User: The target is the DUF4440 domain-containing protein from Candidatus Pelagibacterales.

Target sequence: MSILEKLNKAIMEKDGAAAGELVHDDYKMFSHLKGEYVHMGKAGMVEAVSKGMMSPAKYRILFENDEIGFDHAYVTYQDGNTEALMCCWKFKDGKIIEVETGATKIPK

Starting nanobody, numbered sequentially: QVQLVETGGGLVQPGGSLRLSCTASGFTVDLAYMTWYRQAPGKQRELVAVIMVIPNYTNYTDSVRGRFTISRDNTKNMVYLQMNSLKPEDTAVYYCNVLGDKSWGQGTQVTVSS

Predicted structure:
Amino acid sequence: MSILEKLNKAIMEKDGAAAGELVHDDYKMFSHLKGEYVHMGKAGMVEAVSKGMMSPAKYRILFENDEIGFDHAYVTYQDGNTEALMCCWKFKDGKIIEVETGATKIPK
Amino acid sequence: QVQLVETGGGLVQPGGSLRLSCTASGFTVDLAYMTWYRQAPGKQRELVAVIMVIPNYTNYTDSVRGRFTISRDNTKNMVYLQMNSLKPEDTAVYYCNVLGDKSWGQGTQVTVSS
């Protein structure tokens, strides 16, 4: 399984420990909307997965190699809102070191 | 230096309201996943509310949904927890934190009793 396949599996299973194994200690999240890095590192990502904050559906990997990956999912959050989410993932030393997200809100 | 200070706790009657405040320094609350946790005597600390950055949504544990509202004021670099329709089971020490951070402040005591 690729890094992105393993990550999606960890998210679907709410396995924060498994997600943490895939993530570089220097992990950063970049907000497409705000154009800035978010103060959410590896520990925050692990907690978000463990708490089931995101529920992906119809997951697709658009491209992935050893340096970069792109995926798409319809993500439902705990408040019931859903987005069409495309992420750009960056890898270093076989681990996820950065993500930038682009999302379109899905009207109900 | 990152610091979070919780205020606004107190003693209220059931059905009452309180607003908790969290003053942040050393980072911008608009760029952080901010949380409120609570810990009742003899219980584990539990997540109460989160205000996210990506997306900018809020979420709540089931027992407070519809009664509590998390918000932030970016100009004052503060986070709030508006607590309405308070119940005795809401009695706890309340903590503000960044999602995933394991360093806890002193918190602020909320006591709901007749």
């Amino acid at each position: 399984m690729s890094i992105l396949e393993k990550l999606n599996k960890a998210i679907m299973e709410k396995d924060g420990a498994a997600a943490g194994e895939l993530v570089h200690d220097d992990y950063k999240m970049f907000s497409h909307l705000k154009g800035e890095y978010v103060h959410m590192g590896k520990a925050g990502m692990v907690e978000a997965v463990s708490k089931g904050m995101m529920s992906p559906a119809k997951y697709r990997i658009l491209f992935e190699n050893d340096e970069i990956g792109f995926d798409h999912a319809y993500v439902t959050y705990q408040d019931g809102n859903t987005e069409a989410l495309m992420c750009c993932w960056k890898f270093k030393d076989g681990k996820i070191i950065e993500v930038e997200t682009g999302a379109t809100k899905i009207p109900k | 230096q990152v610091q979070l200070v919780e205020t606004g706790g107190g003693l209220v009657q059931p059905g009452g309201s309180l607003r908790l405040s969290c003053t942040a320094s050393g980072f911008t609350v608009d760029l952080a996943y901010m949380t409120w946790y609570r810990q009742a005597p003899g219980k584990q600390r539990e997540l109460v509310a989160v205000i996210m950055v990506i997306p900018n949504y809020t979420n709540y544990t089931d027992s407070v949904r519809g009664r509590f509202t998390i918000s932030r004021d970016n100009t004052k670099n503060m986070v709030y927890l508006q607590m309405n329709s308070l119940k005795p089971e809401d009695t706890a020490v309340y903590y503000c934190n960044v999602l995933g951070d394991k360093s806890w402040g002193q918190g602020t005591q909320v006591t709901v009793s007749s």

Advisor: All structures and outcomes here are computed predictions, with no laboratory measurement behind them.

User: Does T28N+P55F tend to improve or spoil binding?

Advisor: It is predicted to spoil it badly. In the parent sequence, T28 in CDR1 grazes target H39, and P55 in CDR2 rests against target E83. The variant has no reliable pose, so neither mutation can be singled out.

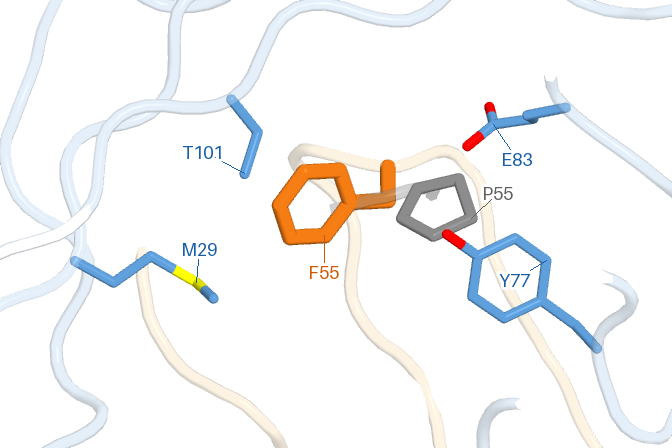
P55F overlaid on the parent's pose near target M29, Y77 and E83, with the old side chain gray, the new one orange and target residues blue. The close-ups each come from a single predicted structure, whose polar contacts are dashed; some don't hold up in repeat predictions, and the text doesn't count them.

User: What does L31F+T58P do to affinity?

Advisor: It lowers predicted affinity. F31 keeps leucine's contacts with target K34 and E36 and its backbone hydrogen bond to H39. Binder N59 loses its hydrogen bond to target Q78, possibly because the neighboring proline constrains the backbone.

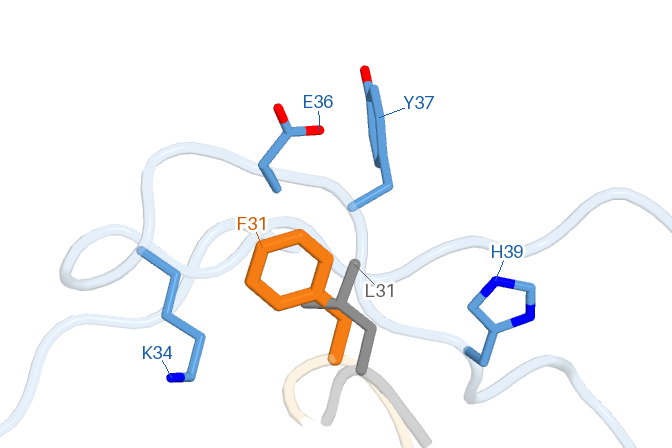
L31F beside target K34, E36 and H39.

User: Does I54L make this a better binder?

Advisor: No, it is predicted to be no different, so the parent sequence stays. I54 in CDR2 only brushes target S31, while leucine reaches target L33 and K34 without apparent benefit.

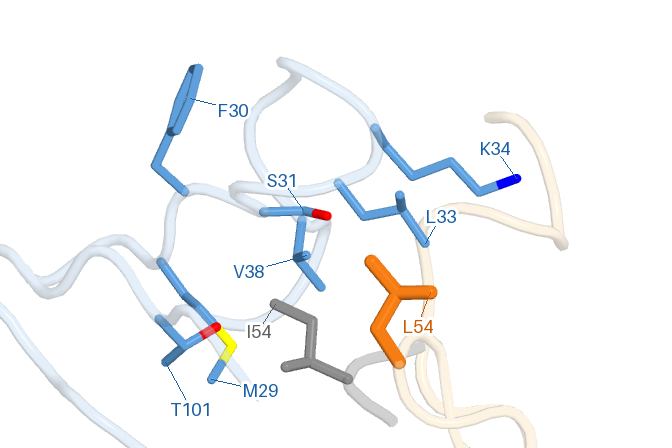
I54L beside target S31, L33 and K34.

User: How does G100P+K102Y affect recognition?

Advisor: Predicted recognition suffers greatly, leaving no dependable pose. In CDR3, G100 lies lightly against target A43, G44 and E47, while K102 has no consistent partner. Proline may distort a loop that needs glycine's flexibility, though tyrosine could also be responsible.

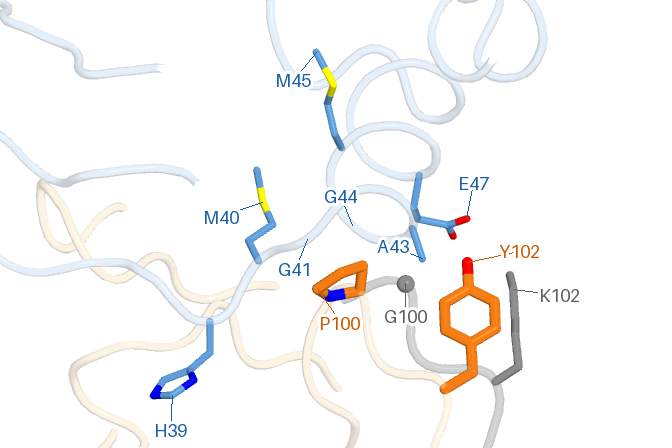
G100P+K102Y overlaid on the parent's pose near target A43, G44 and E47.

User: Does Y33E+P55F help or hurt binding?

Advisor: It hurts severely in the prediction, and no convincing complex forms. Binder Y33 normally lies against target V38 and M40, greasy partners for a charged glutamate. However, both variants containing P55F have lost their pose, so glutamate may not be the cause.

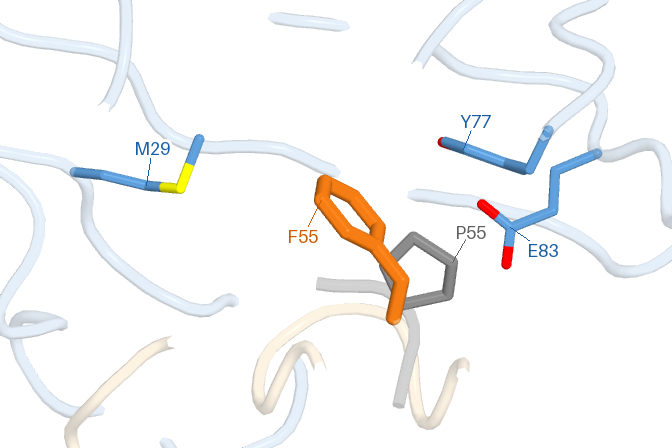
P55F overlaid on the parent's pose near target M29, Y77 and E83.

User: What happens to affinity with M52F+P55F?

Advisor: Predicted affinity holds steady, and the parent sequence stays. The pose shifts: binder residue 52 moves from target Y77 to M40 and M53, while F55 leaves E83 for M40, A48, M53, M54 and Y77. This hydrophobic packing may offset losses elsewhere, including the salt bridge from binder D30 to target K34.

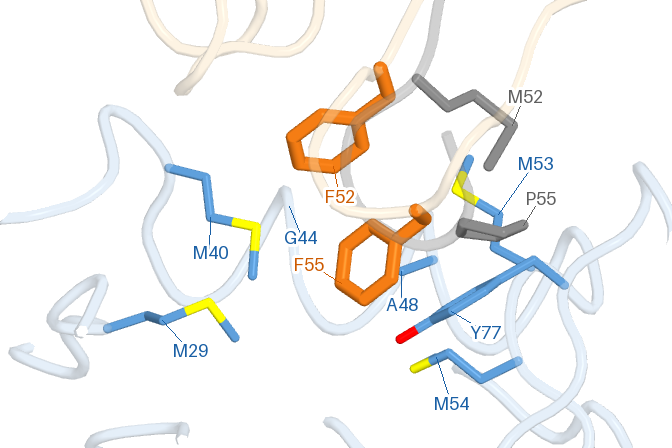
M52F+P55F near target M40, M53, M54 and Y77, with the old binder overlaid on the new pose.

User: Is the binder better with P55Y+Y57L?

Advisor: No, it is predicted to be worse. Y55 trades target E83 for L85. Also in CDR2, Y57 spans target Y77, D79 and N81, but leucine reaches only Y77. Binder M52 and V53 lose contacts too, suggesting a less snug loop.

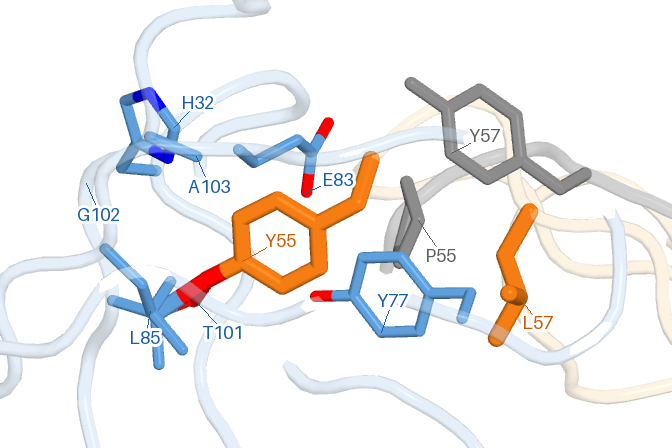
P55Y+Y57L near target Y77, E83 and L85.

User: What is the effect of T28N+Y57M on recognition?

Advisor: Predicted recognition improves, making this the parent sequence. N28 gives up a faint contact with target H39, while M57 keeps target Y77 and D79 but lets go of N81. Binder A32 and V98 now meet target H39. Flexible methionine may let the binder settle better, but the two mutations' effects cannot be separated.

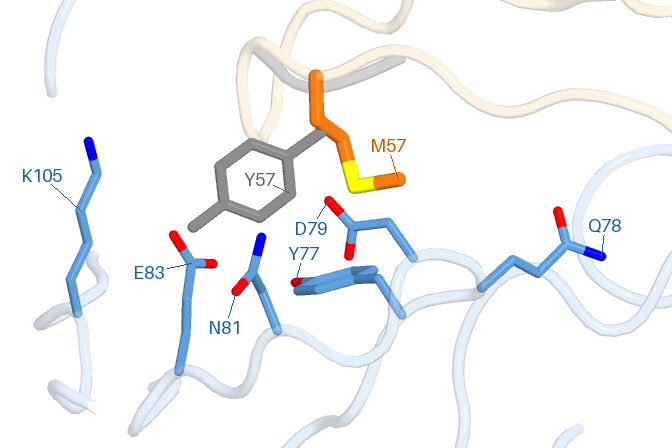
Y57M beside target Y77, D79 and N81.

User: Does Y33D+L99I improve or spoil binding?

Advisor: It tends to spoil predicted binding. D33 loses tyrosine's packing on target V38 and hardly reaches M40. In CDR3, I99 keeps leucine's partners, target E47, A48 and M53. Binder A32, M52 and V53 lose contacts, and either mutation could be responsible.

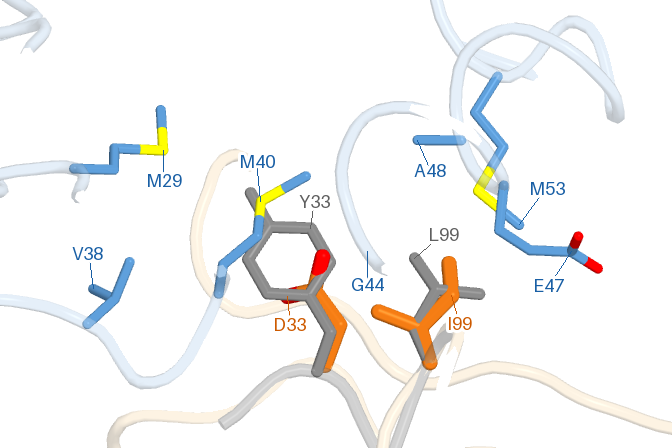
Y33D+L99I near target V38, M40, E47, A48 and M53.

User: What does L31Q+L99M do to affinity?

Advisor: It lowers predicted affinity sharply, with no trustworthy pose. Both leucines sit in the interface, L31 against target K34 and E36, and L99 against E47, A48 and M53. A polar or more flexible replacement may fit these spots poorly.

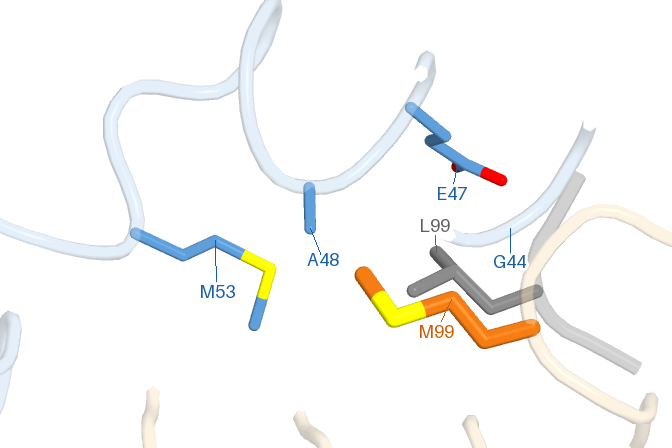
L99M near target E47, A48 and M53.

User: Does P55F alone make a better binder?

Advisor: No, a much worse one by prediction. Proline touches target Y77 and E83, whereas phenylalanine touches M29 and Y77. Binder M52 loses target Y77, and the salt bridge to target K34 breaks. The larger ring seems hard to accommodate in this parent sequence.

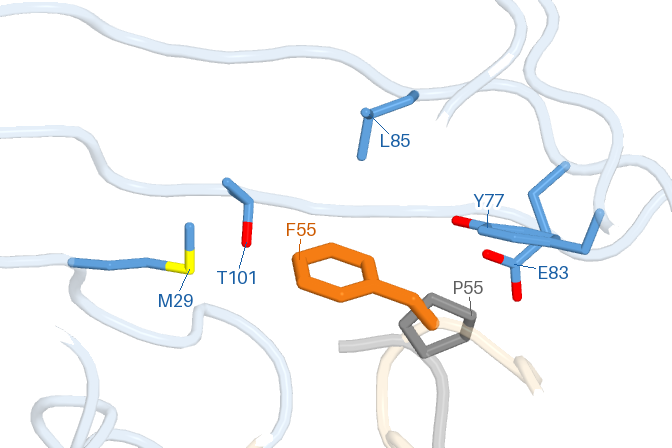
P55F beside target M29, Y77 and E83.

User: How does Y33H affect recognition?

Advisor: Recognition is predicted to improve, and this becomes the parent sequence. Tyrosine packs against target V38 and M40, while the smaller histidine only skims M40. Binder A32, M52 and V53 also shed contacts, so the contacts do not explain the gain.

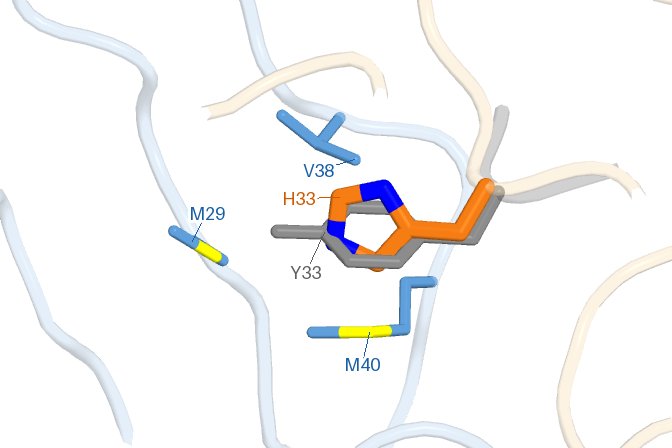
Y33H beside target V38 and M40.

User: Does H33D+T58I help or hurt binding?

Advisor: It seems to do neither in the prediction, so the parent sequence stays. Before and after, residue 33 just grazes target M40, and residue 58 target D79. Aspartate is tolerated here, which suggests that position 33 need not pack tightly.

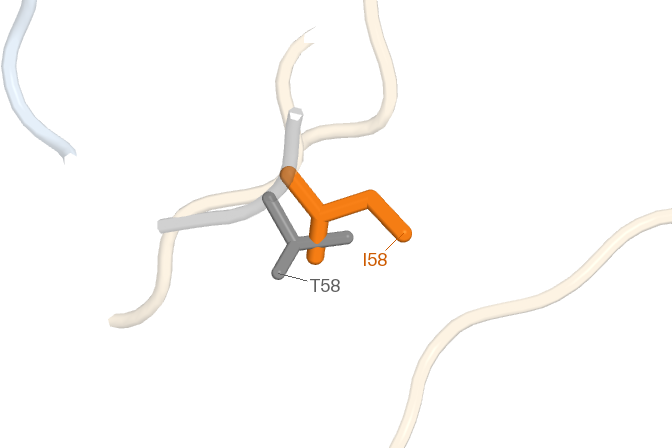
T58I, with no target residue close enough to be drawn.

User: What happens to affinity with H33D+P55F?

Advisor: Predicted affinity falls steeply. D33 stays at the edge of target M40, while F55 leaves target Y77 and lies against E83, A103 and K105. A salt bridge from binder K102 to target E47 disappears. Given its effect alone, P55F is the likelier cause.

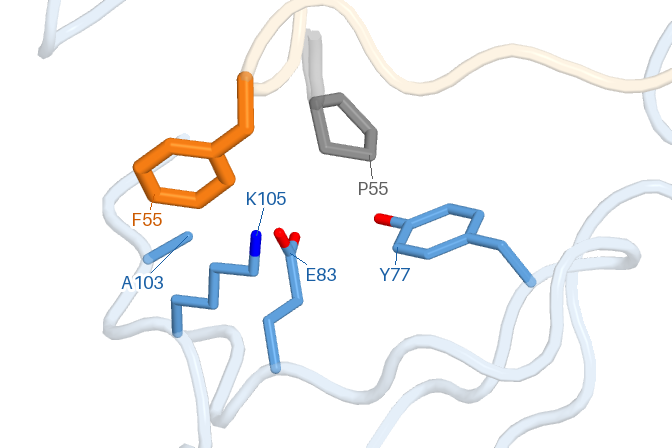
P55F near target Y77, E83, A103 and K105.

User: Is P55I+L99M a better binder?

Advisor: No, it is predicted to be far worse. I55 keeps target Y77 but loses E83, M99 retains leucine's partners, and the salt bridge to target E47 goes. Both variants with L99M fare badly, though each carries another mutation.

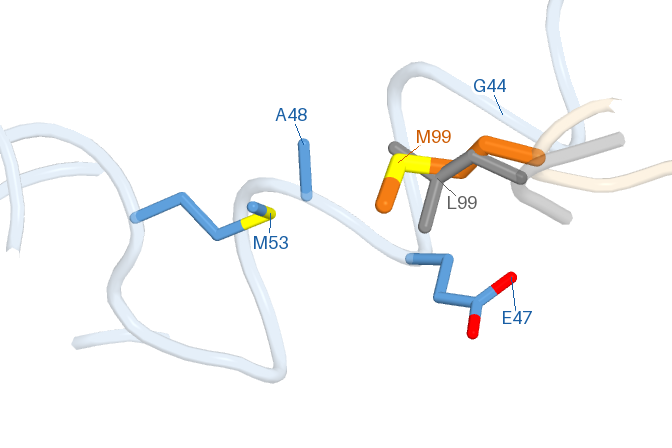
L99M beside target E47, A48 and M53.

User: What is the effect of M57Y+T58I on recognition?

Advisor: Predicted recognition suffers. Restored Y57 adds target Y77 to methionine's contact with D79, and residue 58 still only brushes D79. The added contact does not explain the decline, but T58I belongs to an earlier neutral pair, hinting that methionine is preferred at 57.

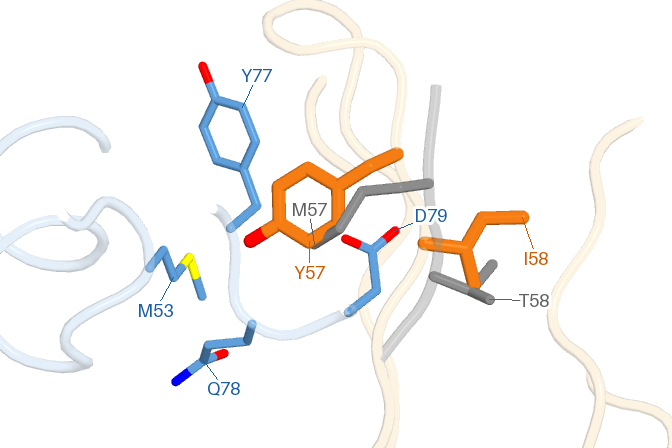
M57Y+T58I near target Y77, Q78 and D79.

User: Does M52S+P55F improve or spoil binding?

Advisor: It improves predicted binding and becomes the parent sequence, despite losing the salt bridge to target E47. Residue 52 has no lasting target contact before or after. F55 keeps target Y77 and exchanges E83 for M53 and M54, hydrophobic partners suited to an aromatic ring. It also reaches these methionines with M52F, so replacing binder M52 may open that placement. M52S alone is untested.

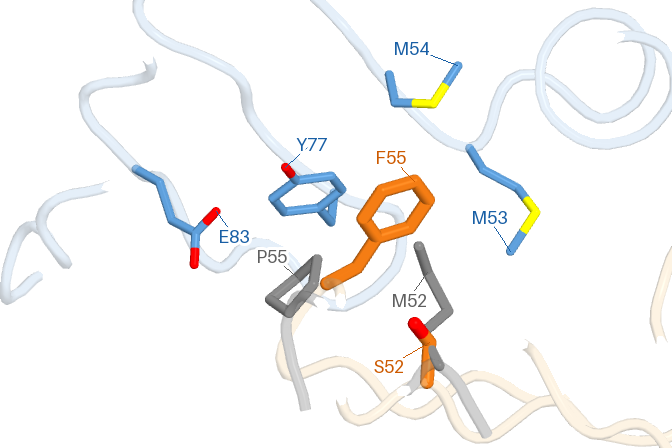
M52S+P55F near target M53, M54 and Y77.

User: What does F27Y+L31E do to affinity?

Advisor: It lowers predicted affinity drastically, and no credible pose remains. In CDR1, F27 rests on target H39 and L31 on K34 and E36. Glutamate could be repelled by E36, though tyrosine's added hydroxyl may also interfere.

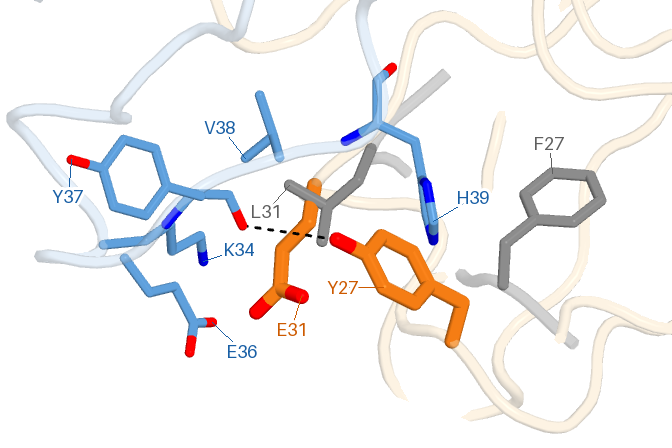
F27Y+L31E near target K34, E36 and H39.

User: Does I54T+T58P make a better binder?

Advisor: No, a far worse one in the prediction. I54 now packs against target M29 and V38, while the smaller, polar threonine only skims M29 and E83. P58 loses threonine's backbone hydrogen bond to target D79, plausibly because proline has no amide hydrogen and restricts the loop. Binder F55 and M57 also lose contacts.

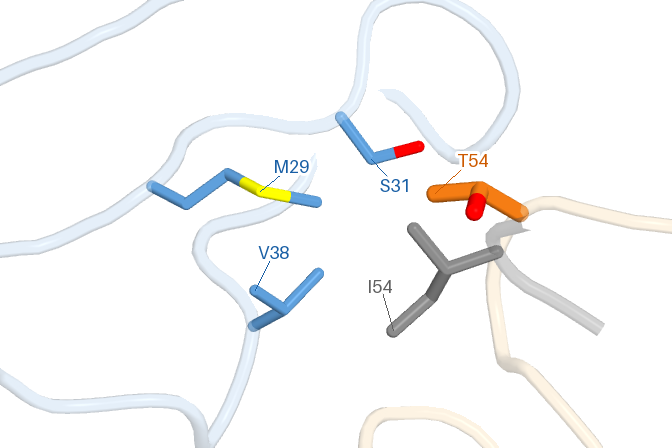
I54T beside target M29 and V38.

User: Which design is best overall?

Advisor: The one carrying T28N+Y33H+M52S+P55F+Y57M. It has a confidently modelled interface and is predicted to bind far better than the start.

Its sequence: QVQLVETGGGLVQPGGSLRLSCTASGFNVDLAHMTWYRQAPGKQRELVAVISVIFNMTNYTDSVRGRFTISRDNTKNMVYLQMNSLKPEDTAVYYCNVLGDKSWGQGTQVTVSS

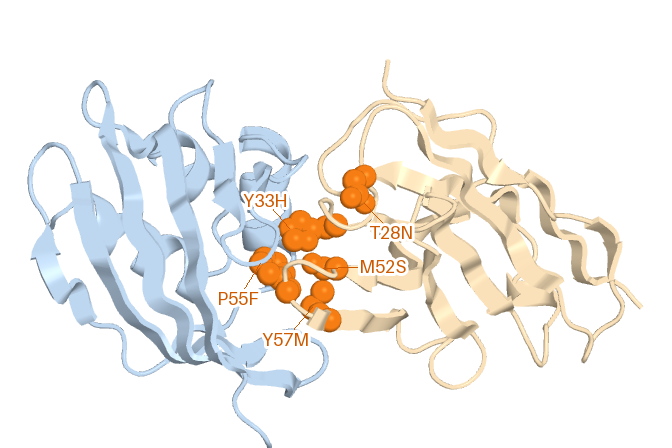
The final complex, with the target pale blue, the binder pale orange and side chains differing from the start as orange spheres.

User: What does this target want from a binder?

Advisor: The predictions favor hydrophobic CDR2 side chains: I54 against target M29 and V38, F55 against M53, M54 and Y77, and flexible M57 along Y77, Q78 and D79. F55 is part of a gain only alongside small S52. The backbones of binder N56 and T58 hydrogen-bond to target N81 and D79.

In CDR1, they favor keeping aromatic F27 on target H39, acidic D30 paired with K34, and nonpolar L31 against K34 and E36, its backbone bonded to H39. Histidine beats tyrosine at binder position 33. In CDR3, V98 meets target H39, and L99 covers E47, A48 and M53.

They disfavor F55 while binder M52 remains. On weaker evidence from paired mutations, they also disfavor proline at 58 or 100, polar residues at 31 or 54, and replacing L99.